# Side-chain preferences of an antibody Fv against a bacterial DUF1330 protein

The site on this bacterial DUF1330 domain-containing protein posed a problem of mixed chemistry. Its helices, strands and loops placed aliphatic side chains among amides and charged groups, so a binder had to cover nonpolar surface while leaving polar atoms with a partner or access to water.

Target sequence: MAAYCFFDVREVTDPVKLDQYKNGVLATVQQHGGRYLLLGGQCDRVEGTWQPVTPVLIQFPSLEQAYKWYNSEAYKPLKALRLAATSGDAVFMESVPSDFVRDG

Starting Fv: VH: QVQLVQSGAEVKKPGASVKVSCKGSGYTSTNSYVHWVRQAPGQRLEWIGEIIFEDGVTYYNQKFKGRVTLTVDISASTAYMELSSLRSEDTAVYYCARQSYDEEEDEFSVVWGQGTLVTVSS VL: DVVMTQSPLSLPVTPGEPASISCRSSQSSSSPLDITLENWYLQKPGQSPQLLIYGLSYRYSGVPDRFSGSGSGTDFTLKISRVEAEDVGVYYCMQGLVISATFGQGTKVEIK

Computed backbone of the complex, before any changes:
Amino acid sequence: MAAYCFFDVREVTDPVKLDQYKNGVLATVQQHGGRYLLLGGQCDRVEGTWQPVTPVLIQFPSLEQAYKWYNSEAYKPLKALRLAATSGDAVFMESVPSDFVRDG
Amino acid sequence: QVQLVQSGAEVKKPGASVKVSCKGSGYTSTNSYVHWVRQAPGQRLEWIGEIIFEDGVTYYNQKFKGRVTLTVDISASTAYMELSSLRSEDTAVYYCARQSYDEEEDEFSVVWGQGTLVTVSS
Amino acid sequence: DVVMTQSPLSLPVTPGEPASISCRSSQSSSSPLDITLENWYLQKPGQSPQLLIYGLSYRYSGVPDRFSGSGSGTDFTLKISRVEAEDVGVYYCMQGLVISATFGQGTKVEIK
Repeated sequence: MAAYCFFDVREVTDPVKLDQYKNGVLATVQQHGGRYLLLGGQCDRVEGTWQPVTPVLIQFPSLEQAYKWYNSEAYKPLKALRLAATSGDAVFMESVPSDFVRDG
Repeated sequence: QVQLVQSGAEVKKPGASVKVSCKGSGYTSTNSYVHWVRQAPGQRLEWIGEIIFEDGVTYYNQKFKGRVTLTVDISASTAYMELSSLRSEDTAVYYCARQSYDEEEDEFSVVWGQGTLVTVSS
Repeated sequence: DVVMTQSPLSLPVTPGEPASISCRSSQSSSSPLDITLENWYLQKPGQSPQLLIYGLSYRYSGVPDRFSGSGSGTDFTLKISRVEAEDVGVYYCMQGLVISATFGQGTKVEIK
């Protein structure tokens, strides 16, 4: 089962620290087999009240691998920069199992 | 112990197309990106595009949009680059580079093919 | 369009001495989402390029520790602490985005 790490960056409070984060984060994602699927694209609210501001979605091969990345020594200083530079939320989610049967 | 072997050199006339293959061996996972890069004689490396091996999603350098097509054959572990409407300035060595993650080994790797010379002459 | 500019373009070296190559991107990140990857490659004579440094400062597997990378903003540097004869070739910097990449002109390193 793949994992999907969703981040919504609602506000940037320190652009300099965010720039440092941006220069380093992609390497750490690649080191752990991740791939960016969303990077601040258009986000249309079609119903409800939740409006993501800056959606980011990263796919990893598994939830275990996503947490290995998130807790890695390589990502730890970058996580601190992001948390100091922004406000927002993050949620980790799993795909359906690989043997999931689809109805046509 | 992974390897990439590209198809052999090609000589083409202007206006023709060329399709270069990039065959992987030793890969146990489809978690790969395949980049295509060219190098004209005496020139810098130039990125052409990339393809996500697992799902066939492509990204192209805008310079080549409309003339380049990247594809994969998962069962053959092979990526392809086709460049159409060839011009003399397309004469270059074309490289594939496959970036892979092996979850069992917890290992990131980048392997380059040996290069394919494409010569476009009238 | 991003332009990567290397300096110097030719670097004659004496084995055992240090070497330094600079790279500058024409574009600082203007979007909070312009996530970048700063890589260095070596193309030895007659060979395909090989990755040396990725993500500013990570050495790729098997790369000797005499190679180091650094940088911030738009300015990036590759250093070789003690050049060896096997280090000759053309060095390229590259700035990658999630969906694109741009190489510098190359720096030819050769023995004096």

All structures and binding outcomes here were computed, and none was observed experimentally. Numbering is sequential along each chain. Binder residues are prefixed VH or VL, and unprefixed residues belong to the target. Each mutant was built on and compared with the reference, the best design up to that point.

## 1. VL Gly55Leu

VL Gly55, in CDR-L2, only grazed Ala27. The binder bearing leucine here was predicted to bind far worse than the reference. No reliable binding pose emerged, but a bulky side chain may not have fitted where glycine lay against the target helix.

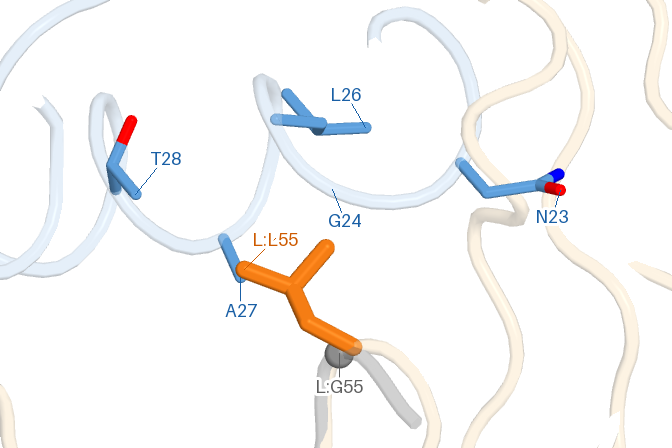
VL Gly55Leu overlaid on the reference pose near Asn23, Leu26 and Ala27, with the old residue gray, the new one orange and target residues blue. Dashes in these pictures mark polar contacts in a single prediction; some don't hold up in repeat predictions, and the text doesn't count them.

## 2. VH Tyr101Gln

In CDR-H3, VH Tyr101 lay against Gln31, His32, Gly33 and Gln65, hydrogen-bonding to the last. The computed affinity with glutamine trailed that of the reference. Glutamine bonded to the Gln31 and Gly33 backbones but packed only against His32 and Gly33, while VH Tyr33 and VL Thr36 lost their hydrogen bonds. The new polar contacts apparently could not replace the ring's broad surface.

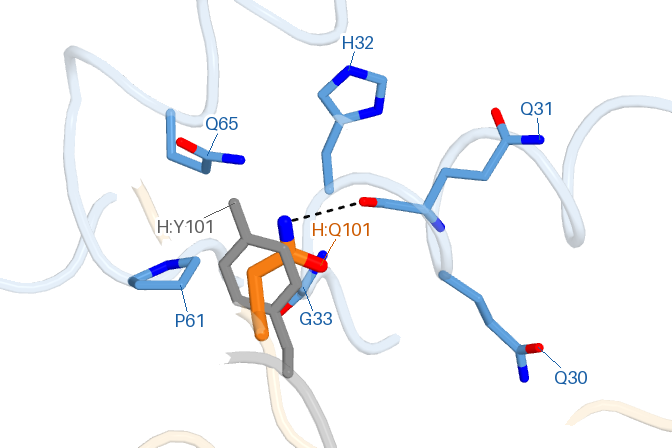
VH Tyr101Gln beside Gln31, His32, Gly33 and Gln65.

## 3. VH Asp55Ser

VH Asp55, in CDR-H2, formed a salt bridge with Arg35. The change to serine was predicted to be detrimental to binding. Serine made no lasting target contact, suggesting that the charge pair had been useful.

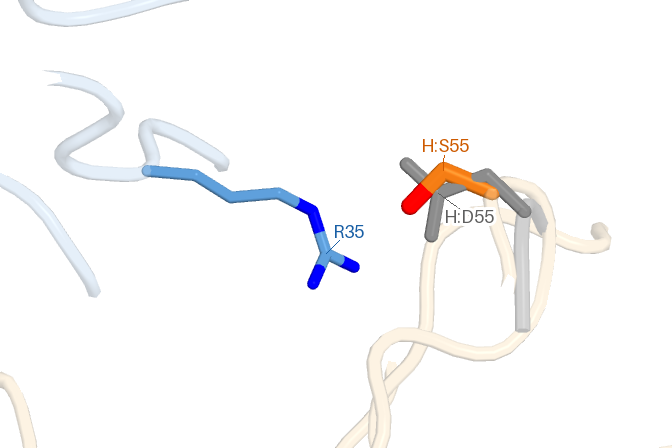
VH Asp55Ser beside Arg35.

## 4. VL Tyr58His

VL Tyr58, in CDR-L2, rested on Ala27 and Gln31. With histidine in its place, the binder was expected to bind worse. Histidine held neither contact, and VH Tyr101 also lost its packing against Gln31. The smaller, more polar ring probably covered this helix face poorly.

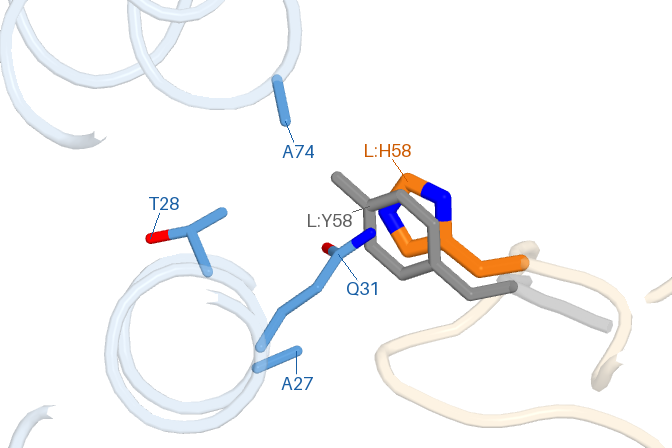
VL Tyr58His near Ala27, Thr28 and Gln31.

## 5. VH Glu103Trp

This CDR-H3 change replaced a glutamate that hydrogen-bonded to Ser62. Modelled binding held about level, and the change was not kept. Tryptophan leaned on Pro61 instead, while VL Tyr54 lost its packing against Ala27. The new nonpolar contact may have roughly offset the losses.

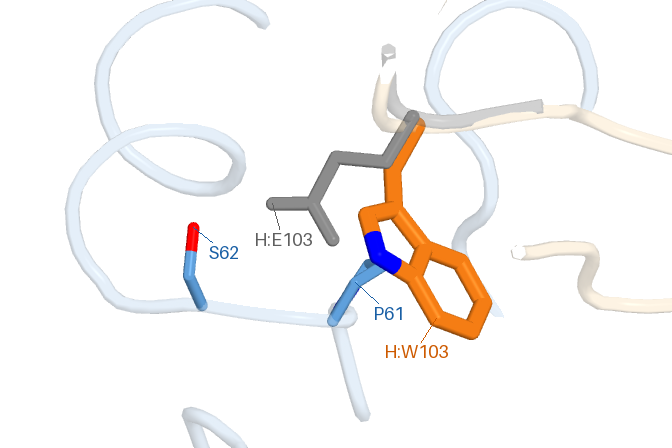
VH Glu103Trp beside Pro61 and Ser62.

## 6. VL Tyr58Ile

Isoleucine replaced the VL Tyr58 ring that covered Ala27 and Gln31. This mutant was predicted to hold the target less well than the reference. Isoleucine merely brushed both residues, VH Tyr33 lost its bond to the Gly34 backbone, and VH Tyr101 its packing against Gln31. A short, branched side chain seemed to lack the necessary reach.

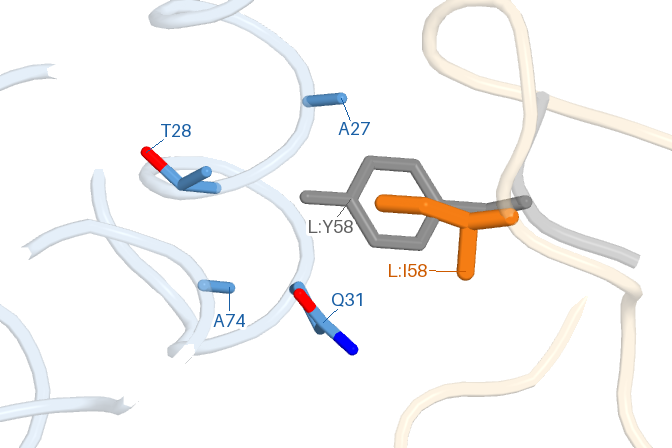
VL Tyr58Ile near Ala27, Gln31 and Ala74.

## 7. VH Tyr101Phe

This change removed the hydroxyl from VH Tyr101, which bonded to Gln65 and also touched Gln31, His32 and Gly33. The predicted affinity exceeded that of the reference, and the change was carried forward. Phenylalanine retained all four packing partners and added Pro61. Together with the glutamine result, this suggested that ring packing mattered more here than hydrogen bonding.

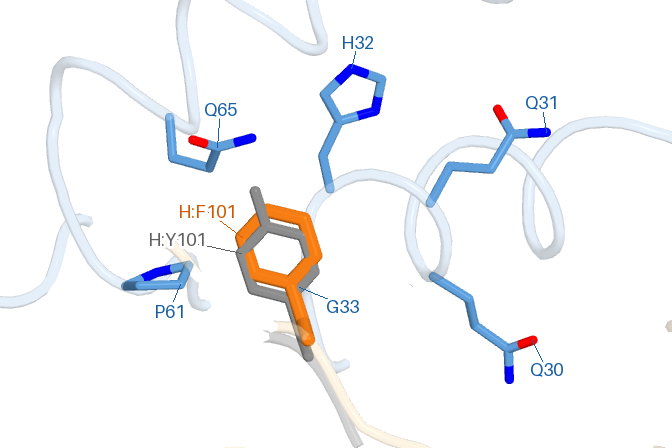
VH Tyr101Phe among Gln31, His32, Gly33, Pro61 and Gln65.

## 8. VL Thr36Val/Leu56Val/Ser57Pro

In CDR-L1, VL Thr36 hydrogen-bonded to Asn23 and, backbone to backbone, to Lys22. In CDR-L2, VL Leu56 lay against Asn23, while VL Ser57 had no regular target partner. The combination was predicted to be roughly neutral for binding and was not retained. The backbone bond survived, both Asn23 contacts disappeared, and proline did not engage the target. Those Asn23 contacts may have contributed little, although compensation among the changes remained possible.

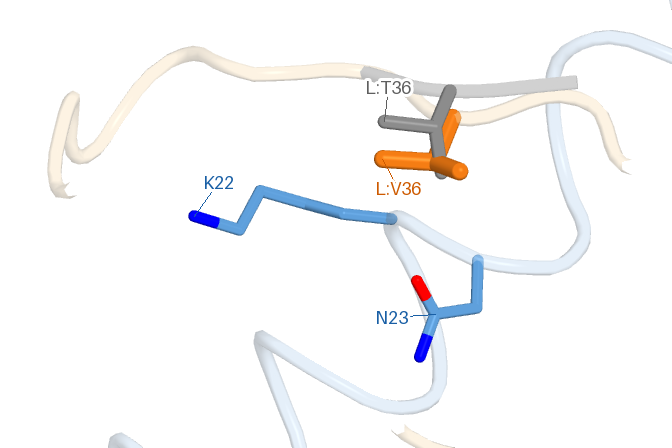
VL Thr36Val beside Lys22 and Asn23.

## 9. VL Tyr58Met

Methionine replaced VL Tyr58, which still spanned Ala27 and Gln31. With this change, the binder was expected to bind worse. Methionine kept only the Ala27 contact. As with histidine and isoleucine, the likely shortcoming was the absence of a ring large enough to cover both residues.

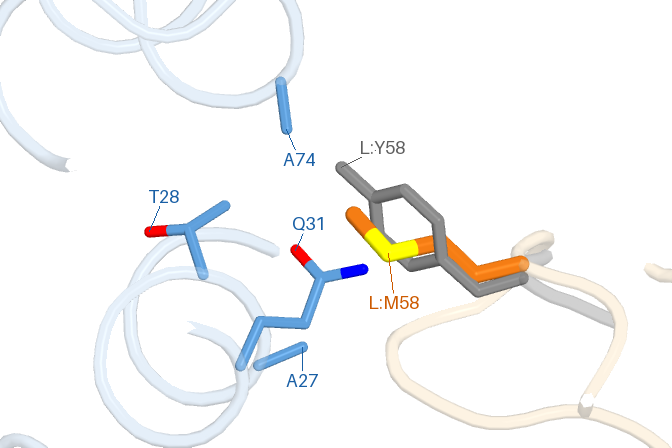
VL Tyr58Met near Ala27, Thr28 and Gln31.

## 10. VL Leu97Thr

VL Leu97, in CDR-L3, had no persistent target contact. Computed binding improved with threonine, and this mutant became the reference. Threonine only skimmed Leu26, while VL Ser31 lost its backbone bond to Lys22 and VL Leu33 its packing against Gly40 and Thr54. These contacts did not explain the gain.

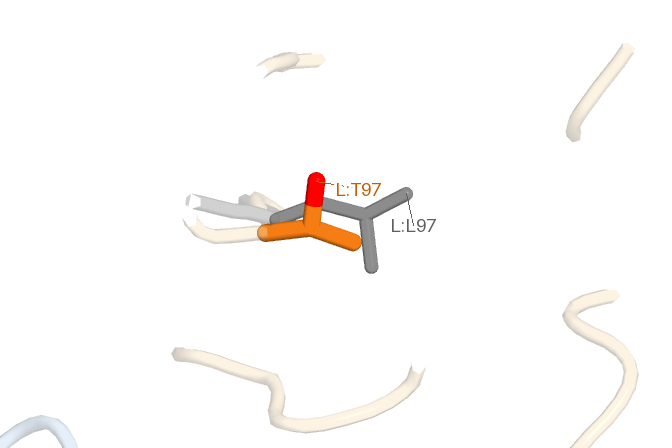
VL Leu97Thr, with no target residue close enough to be drawn.

## 11. VL Thr36Tyr

VL Thr36 bonded to Asn23 and the Lys22 backbone. The binder bearing tyrosine was predicted to bind about as well as the reference, which stayed unchanged. Tyrosine kept the backbone bond and lay against Asn23, while VH Phe108 gained contact with Gln30 and VL Tyr58 with Ala74. A main-chain interaction could explain why this position accepted such different side chains.

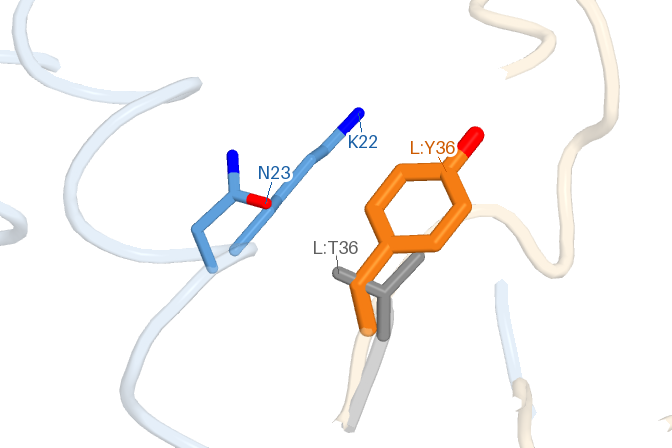
VL Thr36Tyr beside Lys22 and Asn23.

## 12. VH Ile52Phe/VL Glu38Asp/VL Leu56Ile

VH Ile52, in CDR-H2, rested against Arg35, whereas VL Glu38 (CDR-L1) and VL Leu56 made only glancing contact with Asn23 in this reference. The modelled affinity of the combination exceeded that of the reference, and all three changes were kept. Phenylalanine packed against Arg35, VL Asp38 had no stable target contact, and VL Ile56 still grazed Asn23. VH Asn31 also gained a hydrogen bond to the Gly33 backbone. Aromatic rings can pair favorably with arginine, but no single change could be credited.

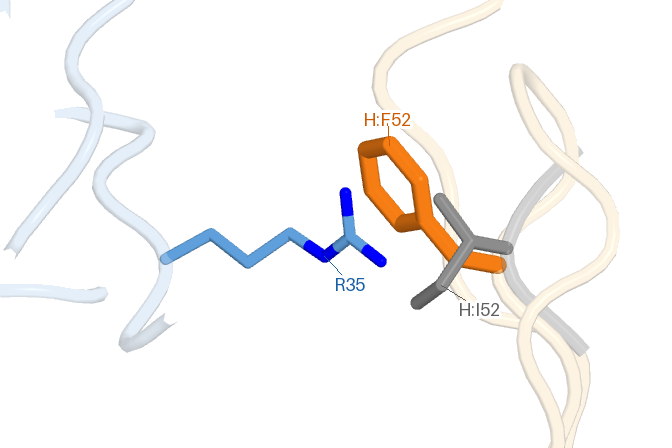
VH Ile52Phe beside Arg35.

## 13. VH Asn31Tyr

VH Asn31, in CDR-H1, now bonded to the Gly33 backbone. Tyrosine was predicted to be about neutral for binding and was not adopted. It preserved that bond and reached Pro61, while VH Gln99 gained contact with Gln30. The extra packing apparently added little.

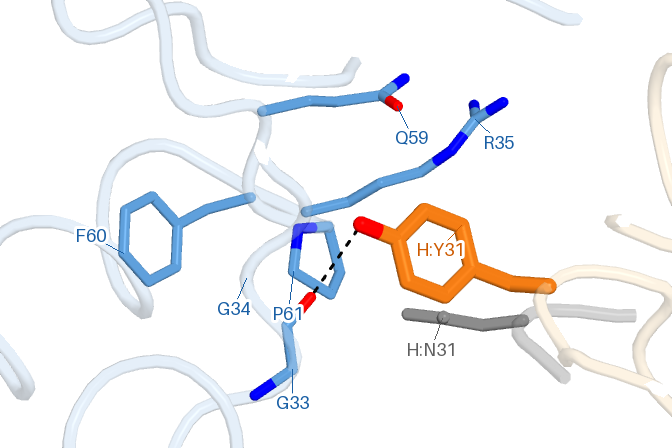
VH Asn31Tyr near Gly33, Arg35 and Pro61.

## 14. VL Ser29Glu

VL Ser29, in CDR-L1, hydrogen-bonded to Asp19 in this reference. With glutamate there, the binder was expected to bind about equally well, and serine was retained. Glutamate found no steady partner, but VL Asp34 formed a salt bridge with Lys22, which may have balanced the lost bond.

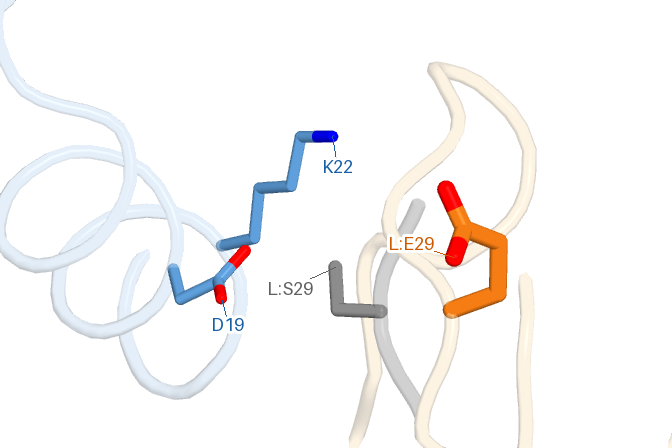
VL Ser29Glu near Asp19 and Lys22.

## 15. VH Glu103Arg

This change reversed the charge of VH Glu103, which bonded to Ser62 and now also touched Pro61 and Gln65. Predicted binding held roughly steady, and the reference stood. Arginine kept only the Pro61 contact. As tryptophan had also suggested, neither the negative charge nor the Ser62 bond seemed essential.

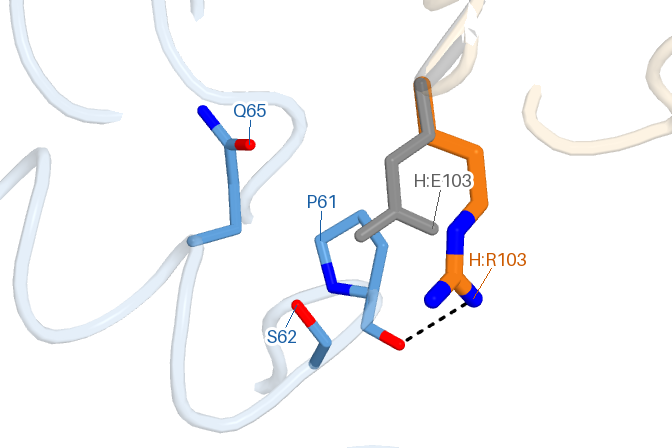
VH Glu103Arg near Pro61, Ser62 and Gln65.

## 16. VH Phe52Gln/VH Asp55Trp/VL Tyr54Phe

VH Phe52 lay against Arg35, and VH Asp55 paired with its charge. The framework residue VL Tyr54 covered Ala27 and Gln31 and hydrogen-bonded to the latter. The binder bearing all three changes was predicted to bind worse than the reference. Glutamine touched and hydrogen-bonded to Arg35, tryptophan rested on Arg35 and Gln59, and VL Phe54 kept only its packing against Gln31. Loss of the salt bridge was a plausible cause, given VH Asp55Ser, but the three effects were not separated.

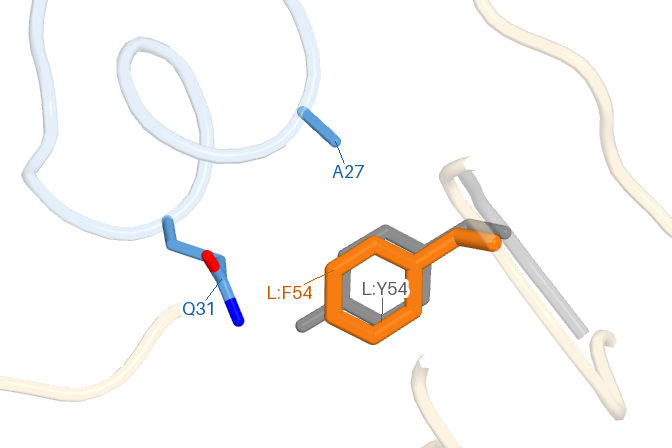
VL Tyr54Phe beside Ala27 and Gln31.

## 17. VH Asn31Leu

Leucine replaced VH Asn31, the hydrogen-bond partner of the Gly33 backbone. The computed affinity roughly equalled that of the reference, and asparagine was kept. Leucine gave up the bond and touched Pro61. With the tyrosine result, this implied that either polar or nonpolar contact sufficed here.

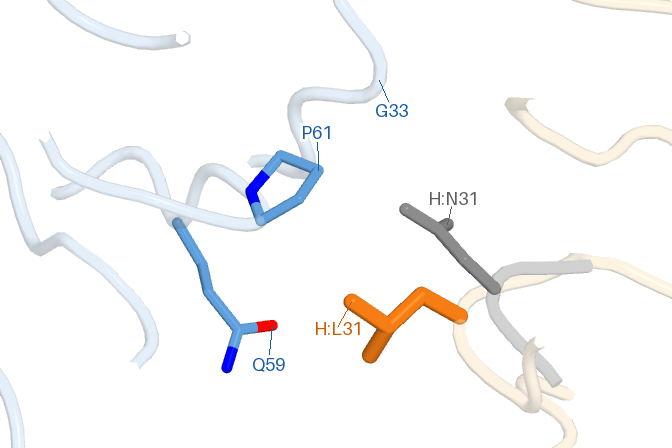
VH Asn31Leu near Gly33, Gln59 and Pro61.

## Best design and preferences of the site

The best design was mutant 12, which carried VH Ile52Phe/Tyr101Phe and VL Glu38Asp/Leu56Ile/Leu97Thr. It was predicted to bind far better than the starting Fv, and its interface was modelled with confidence.

Final Fv: VH: QVQLVQSGAEVKKPGASVKVSCKGSGYTSTNSYVHWVRQAPGQRLEWIGEIFFEDGVTYYNQKFKGRVTLTVDISASTAYMELSSLRSEDTAVYYCARQSFDEEEDEFSVVWGQGTLVTVSS VL: DVVMTQSPLSLPVTPGEPASISCRSSQSSSSPLDITLDNWYLQKPGQSPQLLIYGISYRYSGVPDRFSGSGSGTDFTLKISRVEAEDVGVYYCMQGTVISATFGQGTKVEIK

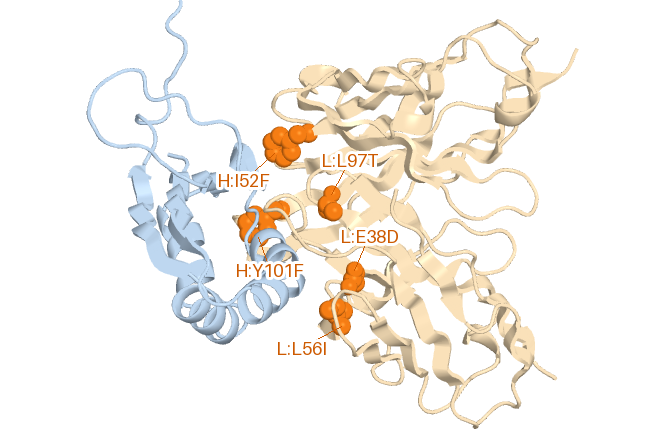
The whole final complex, with the target pale blue, the binder pale orange and side chains that differ from the start as orange spheres.

The predictions favored aromatic rings around Gln31: phenylalanine at VH 101, extending to Pro61 and Gln65, and tyrosine at VL 58, also covering Ala27. At Arg35 they favored aspartate at VH 55. Phenylalanine at VH 52 was supported only in combination, and threonine at VL 97 was preferred for no evident structural reason. The modelled interface also included VL Tyr54, a salt bridge from VH Asp106 to Lys68, and nonpolar contacts from VL Ile35, VL Leu37 and VL Val98 around Leu26 and Leu39, although none of these was varied alone.

VH 31, VH 103, VL 29 and VL 36 accepted the alternatives tried without clear predicted gain. The changes to avoid, on these predictions, were removing the acid facing Arg35, replacing the six-membered ring at VH 101 or VL 58 with a smaller or nonaromatic group, and above all placing a bulky residue such as leucine at VL Gly55.